Designing a nanobody against shikimate kinase

Target, shikimate kinase: MNNIILIGFSQSGKTTVGKLLAEKTQQSFIELEEELELEHQKSIGELIAEIGMEKFRAIEKAAIEKLMSRKNKVVAVRSNTIVDEETAEILPRIGTVVYLQTDREELRRRLEQDKVLNPAKAESFDEDEFCQQIAKKEPLFFQISGIIIQTAGKTPEDIVNEILLLL

Starting nanobody, numbered sequentially along the chain: QVKLQESGGGLVQPGESLTLSCAVSVRIYSFKGLGWYRQAPGKQREMVASIDYLGTTDYLDSVKGRFTVSRDNTKNTVKLQMNSLKPEDTAIYYCNARNLLWGKPVDYWGQGTQVTVSS

All structures and binding outcomes here are predictions from modeled interfaces, not measurements.

1. Problem: With the starting nanobody as the parent, what does N99R in CDR3 do? Solution: Predicted affinity falls sharply. N99 rests against target I147, whereas the mutant cannot be placed reliably on the target. A long, charged arginine probably suits this hydrophobic spot poorly. The parent stays.

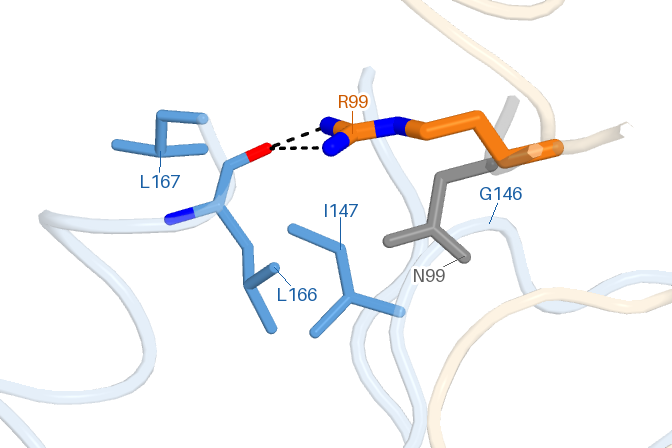
N99R near target G146, I147, L166 and L167, with the old side chain gray, the new one orange and target residues blue. Each close-up shows one of several predicted models, with close polar atoms joined by dashes; the discussion ignores those that don't recur across predictions.

2. Problem: How does K32N+Y53F, spanning CDR1 and CDR2, fare? Solution: It is predicted to weaken binding greatly and is dropped. In the parent, K32 hydrogen-bonds to the backbone of target F142 and S145, and Y53 lies against target F142 and I148. The new design has no dependable binding geometry. Asparagine may be too short to replace lysine, but the lost tyrosine hydroxyl could also matter.

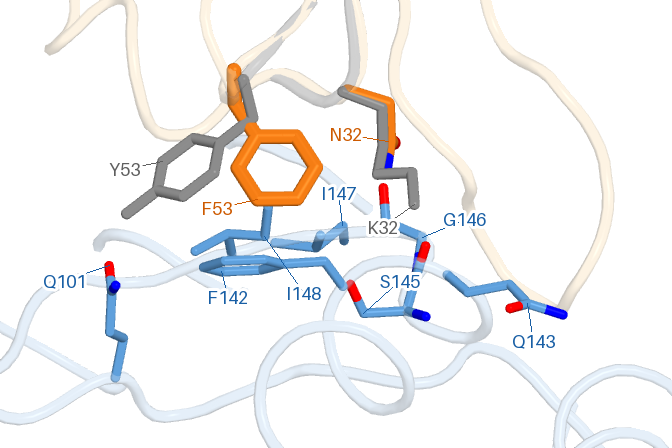
K32N+Y53F laid onto the parent's pose, near target F142, S145 and I148.

3. Problem: What follows from L101Y in CDR3? Solution: The mutation is predicted to be very damaging, so leucine stays. L101 touches target I147 and L167, and with tyrosine no convincing complex emerges. These aliphatic neighbors may be poor partners for a ring tipped with a polar hydroxyl.

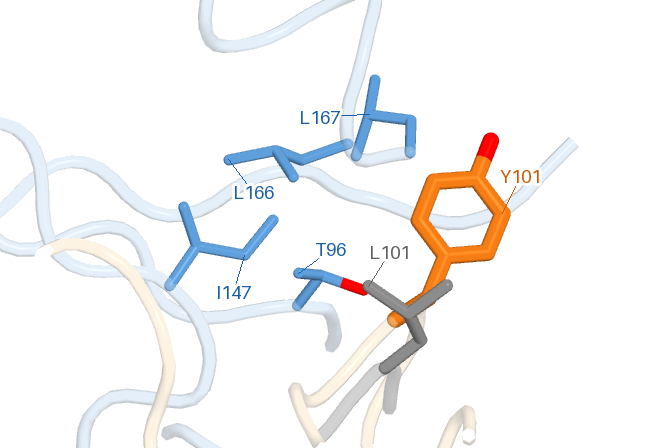
L101Y laid onto the parent's pose, near target T96, I147, L166 and L167.

4. Problem: Does removing a CDR2 charge with D52N matter? Solution: It is predicted to be harmless but brings no gain, and the parent stands. Neither residue keeps a consistent contact with the target, which probably explains the indifference.

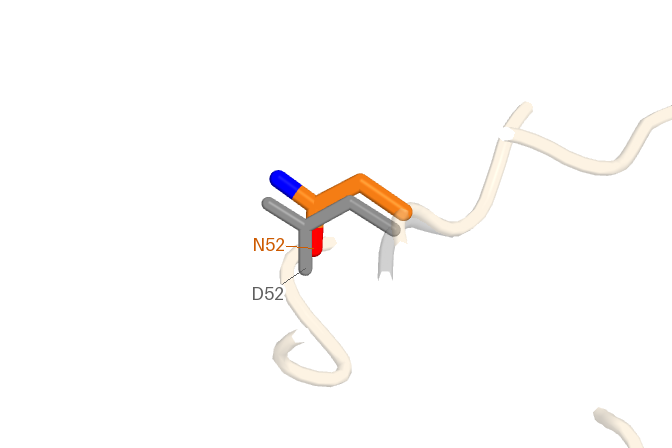
D52N, with no target residue close enough to be drawn.

5. Problem: What happens with S30R+L101F? Solution: Predicted affinity falls steeply, and the pair is discarded. In the parent's CDR1, S30 hydrogen-bonds to the main chain of target I148, partly through its own backbone, while L101 meets target I147 and L167. The mutant's placement is uncertain. Arginine might disturb the close backbone pairing, though this design cannot separate the two mutations.

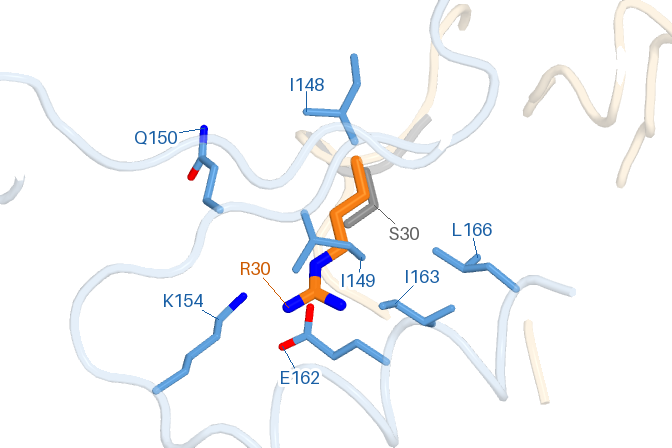
S30R laid onto the parent's pose, near target I148, Q150, K154 and E162.

6. Problem: How does F31M+L100G compare with the parent? Solution: It is predicted to be very harmful and is not kept. F31 in CDR1 leans on target L166, and L100 in CDR3 pairs backbone to backbone with target G146. No trustworthy arrangement is found for the mutant. Methionine gives up a rigid ring and glycine makes the loop more flexible, so either could be responsible.

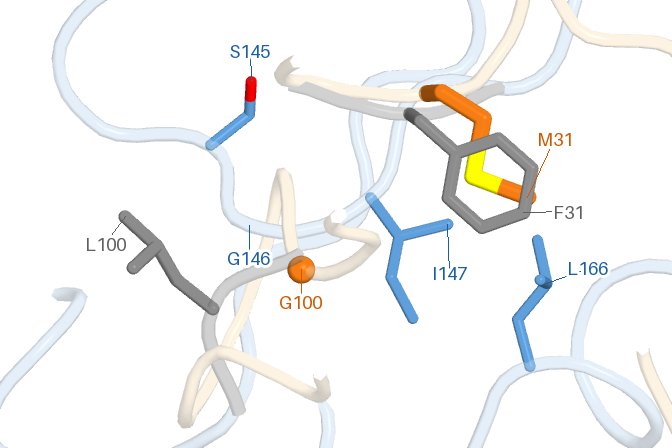
F31M+L100G laid onto the parent's pose, near target G146, I147 and L166.

7. Problem: What does adding a CDR3 side chain with G103M do? Solution: It is predicted to weaken binding severely, so glycine remains. G103 only grazes target P92, and the mutant has no reliable fit, so contacts do not explain the loss. The loop may need a backbone shape that glycine adopts easily, or lack room for methionine.

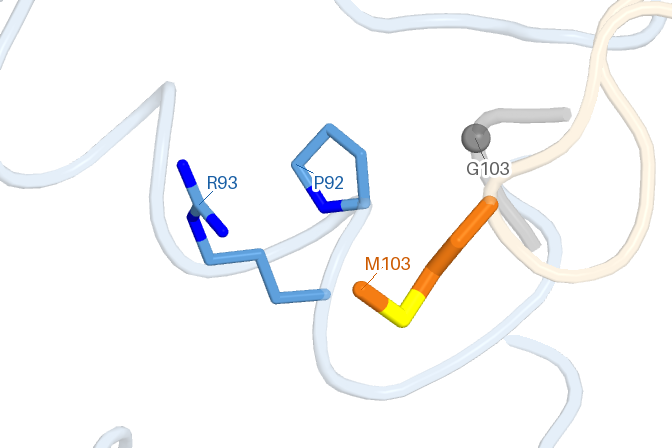
G103M near target P92 and R93.

8. Problem: What is the effect of N99F+L100V in CDR3? Solution: Predicted affinity falls far below that of the parent, which is retained. The original residues contact target I147 and G146, respectively, but the new design cannot be positioned with confidence. Phenylalanine may fit badly, or valine, branched close to the main chain, may strain the backbone bond to target G146.

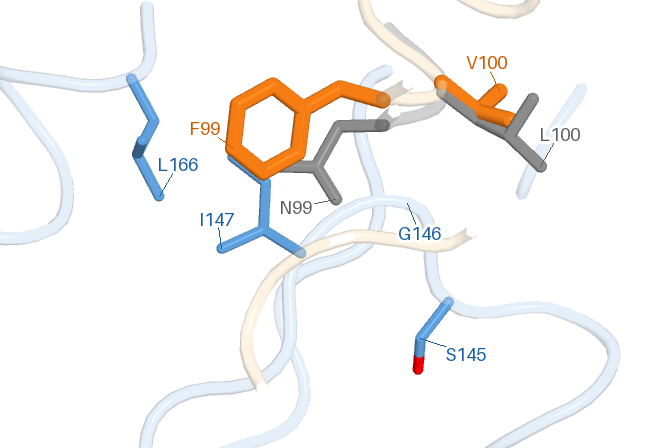
N99F+L100V near target S145, G146, I147 and L166.

9. Problem: Where does S30N+N99Y lead? Solution: The pair is predicted to be tolerated, with no clear gain, and is not carried forward. N30 trades the bonds to target I148 for a hydrogen bond to target E162 and contact with L166. Y99 still touches target I147 and also reaches L166, bonding to its backbone. Elsewhere, binder D52 gains target F142, but binder F31, L101 and Y108 lose interactions with target L166 or I147. Gains and losses appear to cancel, and position 99 can evidently hold a ring in this setting.

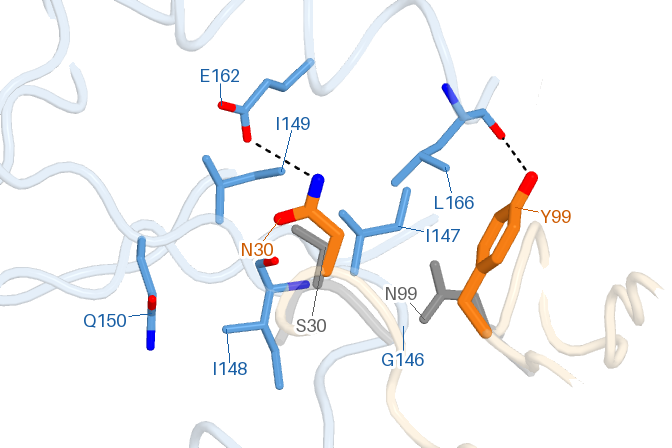
S30N+N99Y near target I147, I148, E162 and L166.

10. Problem: How does L100W fare on its own? Solution: It is predicted to be highly damaging, and leucine is kept. L100 both lies against target G146 and hydrogen-bonds to it, while the tryptophan design finds no well-defined position. The bulky indole may prevent the two backbones from approaching closely.

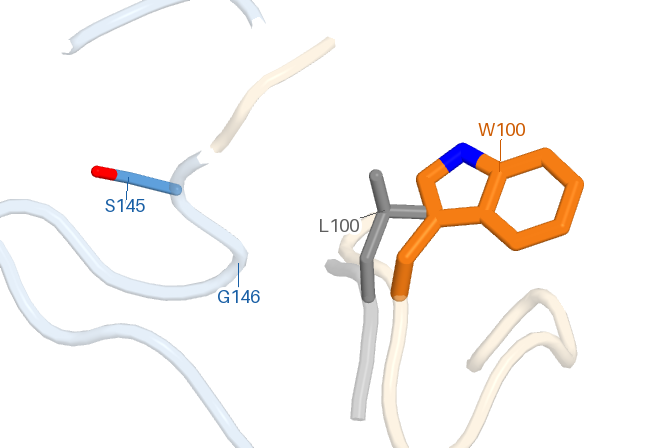
L100W near target S145 and G146.

11. Problem: What does K32H in CDR1 do? Solution: Predicted affinity falls a long way, leaving the parent in place. Lysine's long, charged side chain reaches the backbone of target F142 and S145, whereas the histidine design yields no credible complex. Shorter and mostly neutral, histidine probably cannot serve those carbonyl oxygens as well.

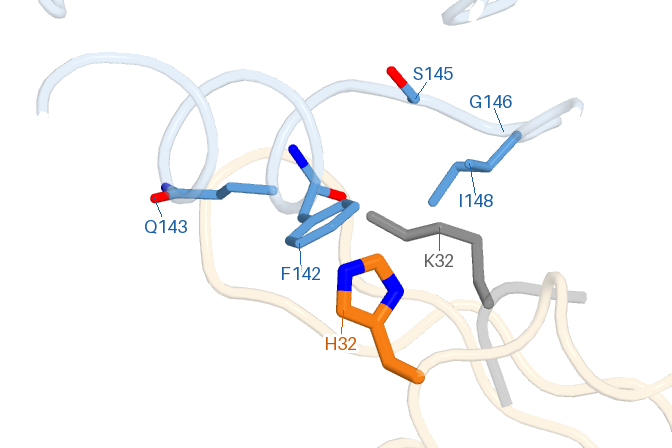
K32H near target F142, Q143, S145 and G146.

12. Problem: What comes of R27N in CDR1? Solution: Predicted affinity rises, and this design becomes the parent. R27 holds a positive charge near target K154, while N27 instead hydrogen-bonds to target Q150. Relief of charge repulsion and the new bond plausibly both contribute.

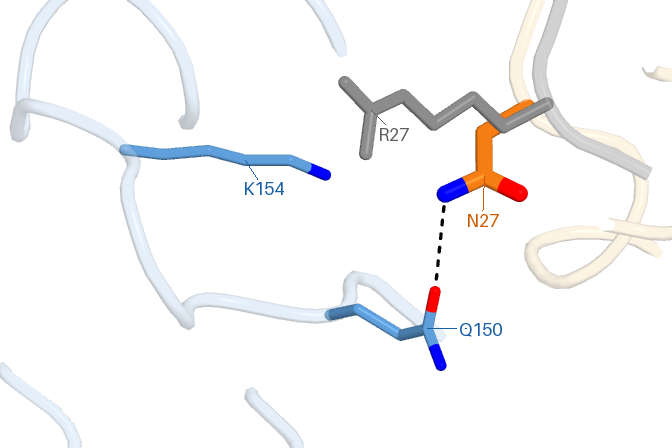
R27N near target Q150 and K154.

13. Problem: On the R27N parent, what does L101F do? Solution: Predicted affinity is essentially unchanged, so leucine stays. Both side chains touch target T96, I147 and L167, and binder N99 gains contact with target G146. Since a ring fits here, suspicion shifts to the hydroxyl in design 3 and to S30R in design 5, although those had a different parent.

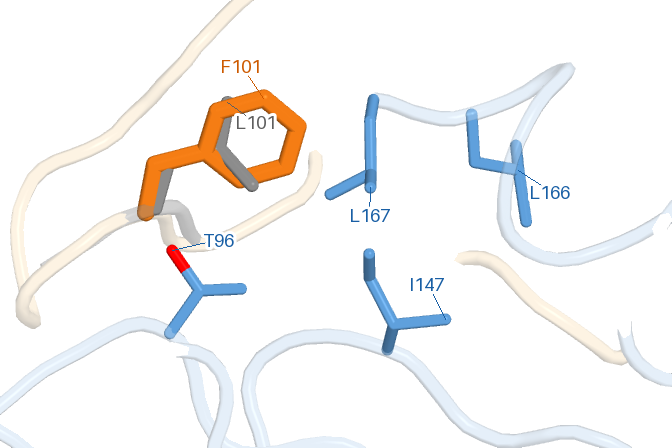
L101F near target T96, I147, L166 and L167.

14. Problem: How does V26F in CDR1 affect the same parent? Solution: It is predicted to strengthen binding greatly and joins R27N in the new parent. Valine reaches only target L165, whereas phenylalanine spreads across I149, E162, L165 and L166. The larger ring seems to fill a mostly hydrophobic patch between a target strand and helix. Binder S30 gains a hydrogen bond to target Q150 as binder Y29 loses its packing there, and binder N99 picks up target G146.

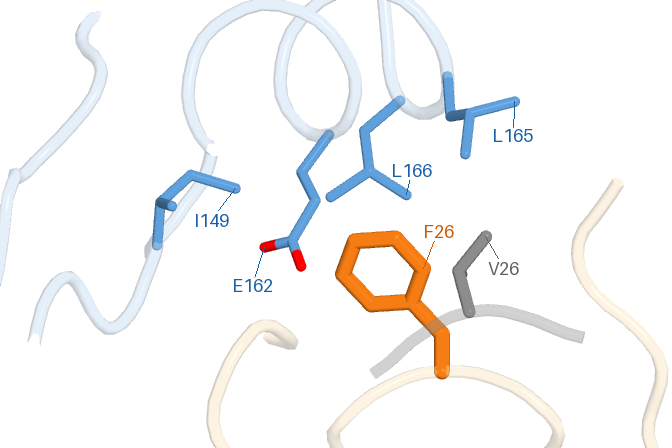
V26F near target I149, E162, L165 and L166.

15. Problem: What does N99I+W102S in CDR3 do to the V26F+R27N parent? Solution: The pair is predicted to be advantageous and is kept. I99 retains target I147 and exchanges G146 for L166, a natural partner for an aliphatic side chain. S102 gives up tryptophan's packing against target N2 and T96, but hydrogen-bonds to N2 and preserves the G95 contact and the backbone bond to T96. Binder L101 loses contact with target I147. Either mutation, or both, could account for the gain.

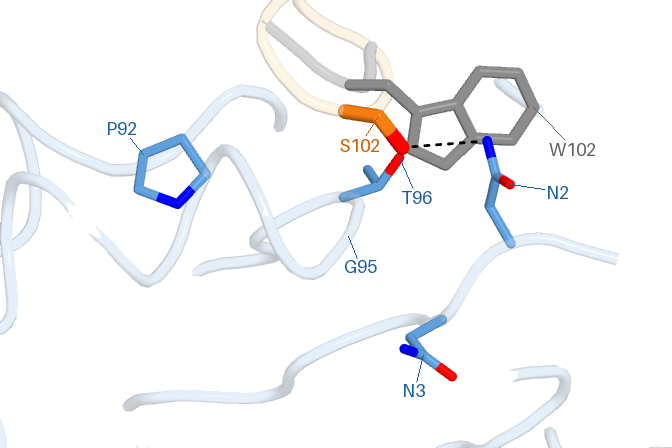
W102S near target N2, G95 and T96.

The best design overall is V26F+R27N+N99I+W102S, with a confidently modeled interface and predicted binding far stronger than at the start: QVKLQESGGGLVQPGESLTLSCAVSFNIYSFKGLGWYRQAPGKQREMVASIDYLGTTDYLDSVKGRFTVSRDNTKNTVKLQMNSLKPEDTAIYYCNARILLSGKPVDYWGQGTQVTVSS

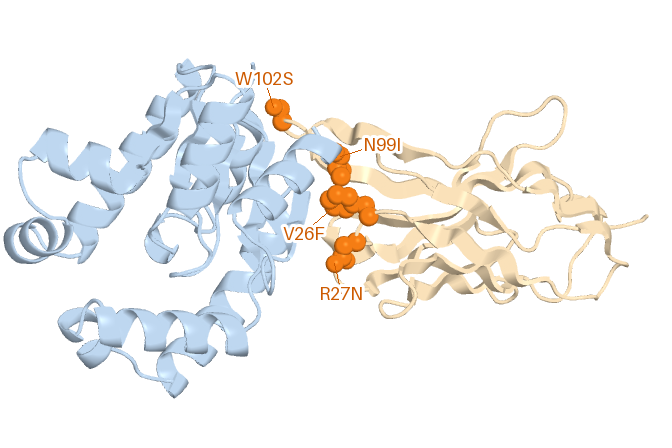
The final complex, with the target pale blue, the binder pale orange and the side chains that differ from the start as orange spheres.

The predictions favor a binder that grips the target's backbone around G146 to I148 and covers the hydrophobic surface beside it. Binder S30 and L100 supply backbone pairing, and K32 reaches the main chain of target F142, Q143 and S145. The clearest gain comes from a large hydrophobic ring at binder position 26, with a further benefit from a neutral hydrogen-bonding residue at 27. Binder F31, Y53 and Y108 add aromatic contacts with target L166, F142 or I148. In CDR3, isoleucine at 99 and serine at 102 are favored as a pair, and 101 accepts leucine or phenylalanine.

On the binder, the predictions disfavor arginine at 27 or 99, histidine at 32, tryptophan at 100, tyrosine at 101 and methionine in place of G103.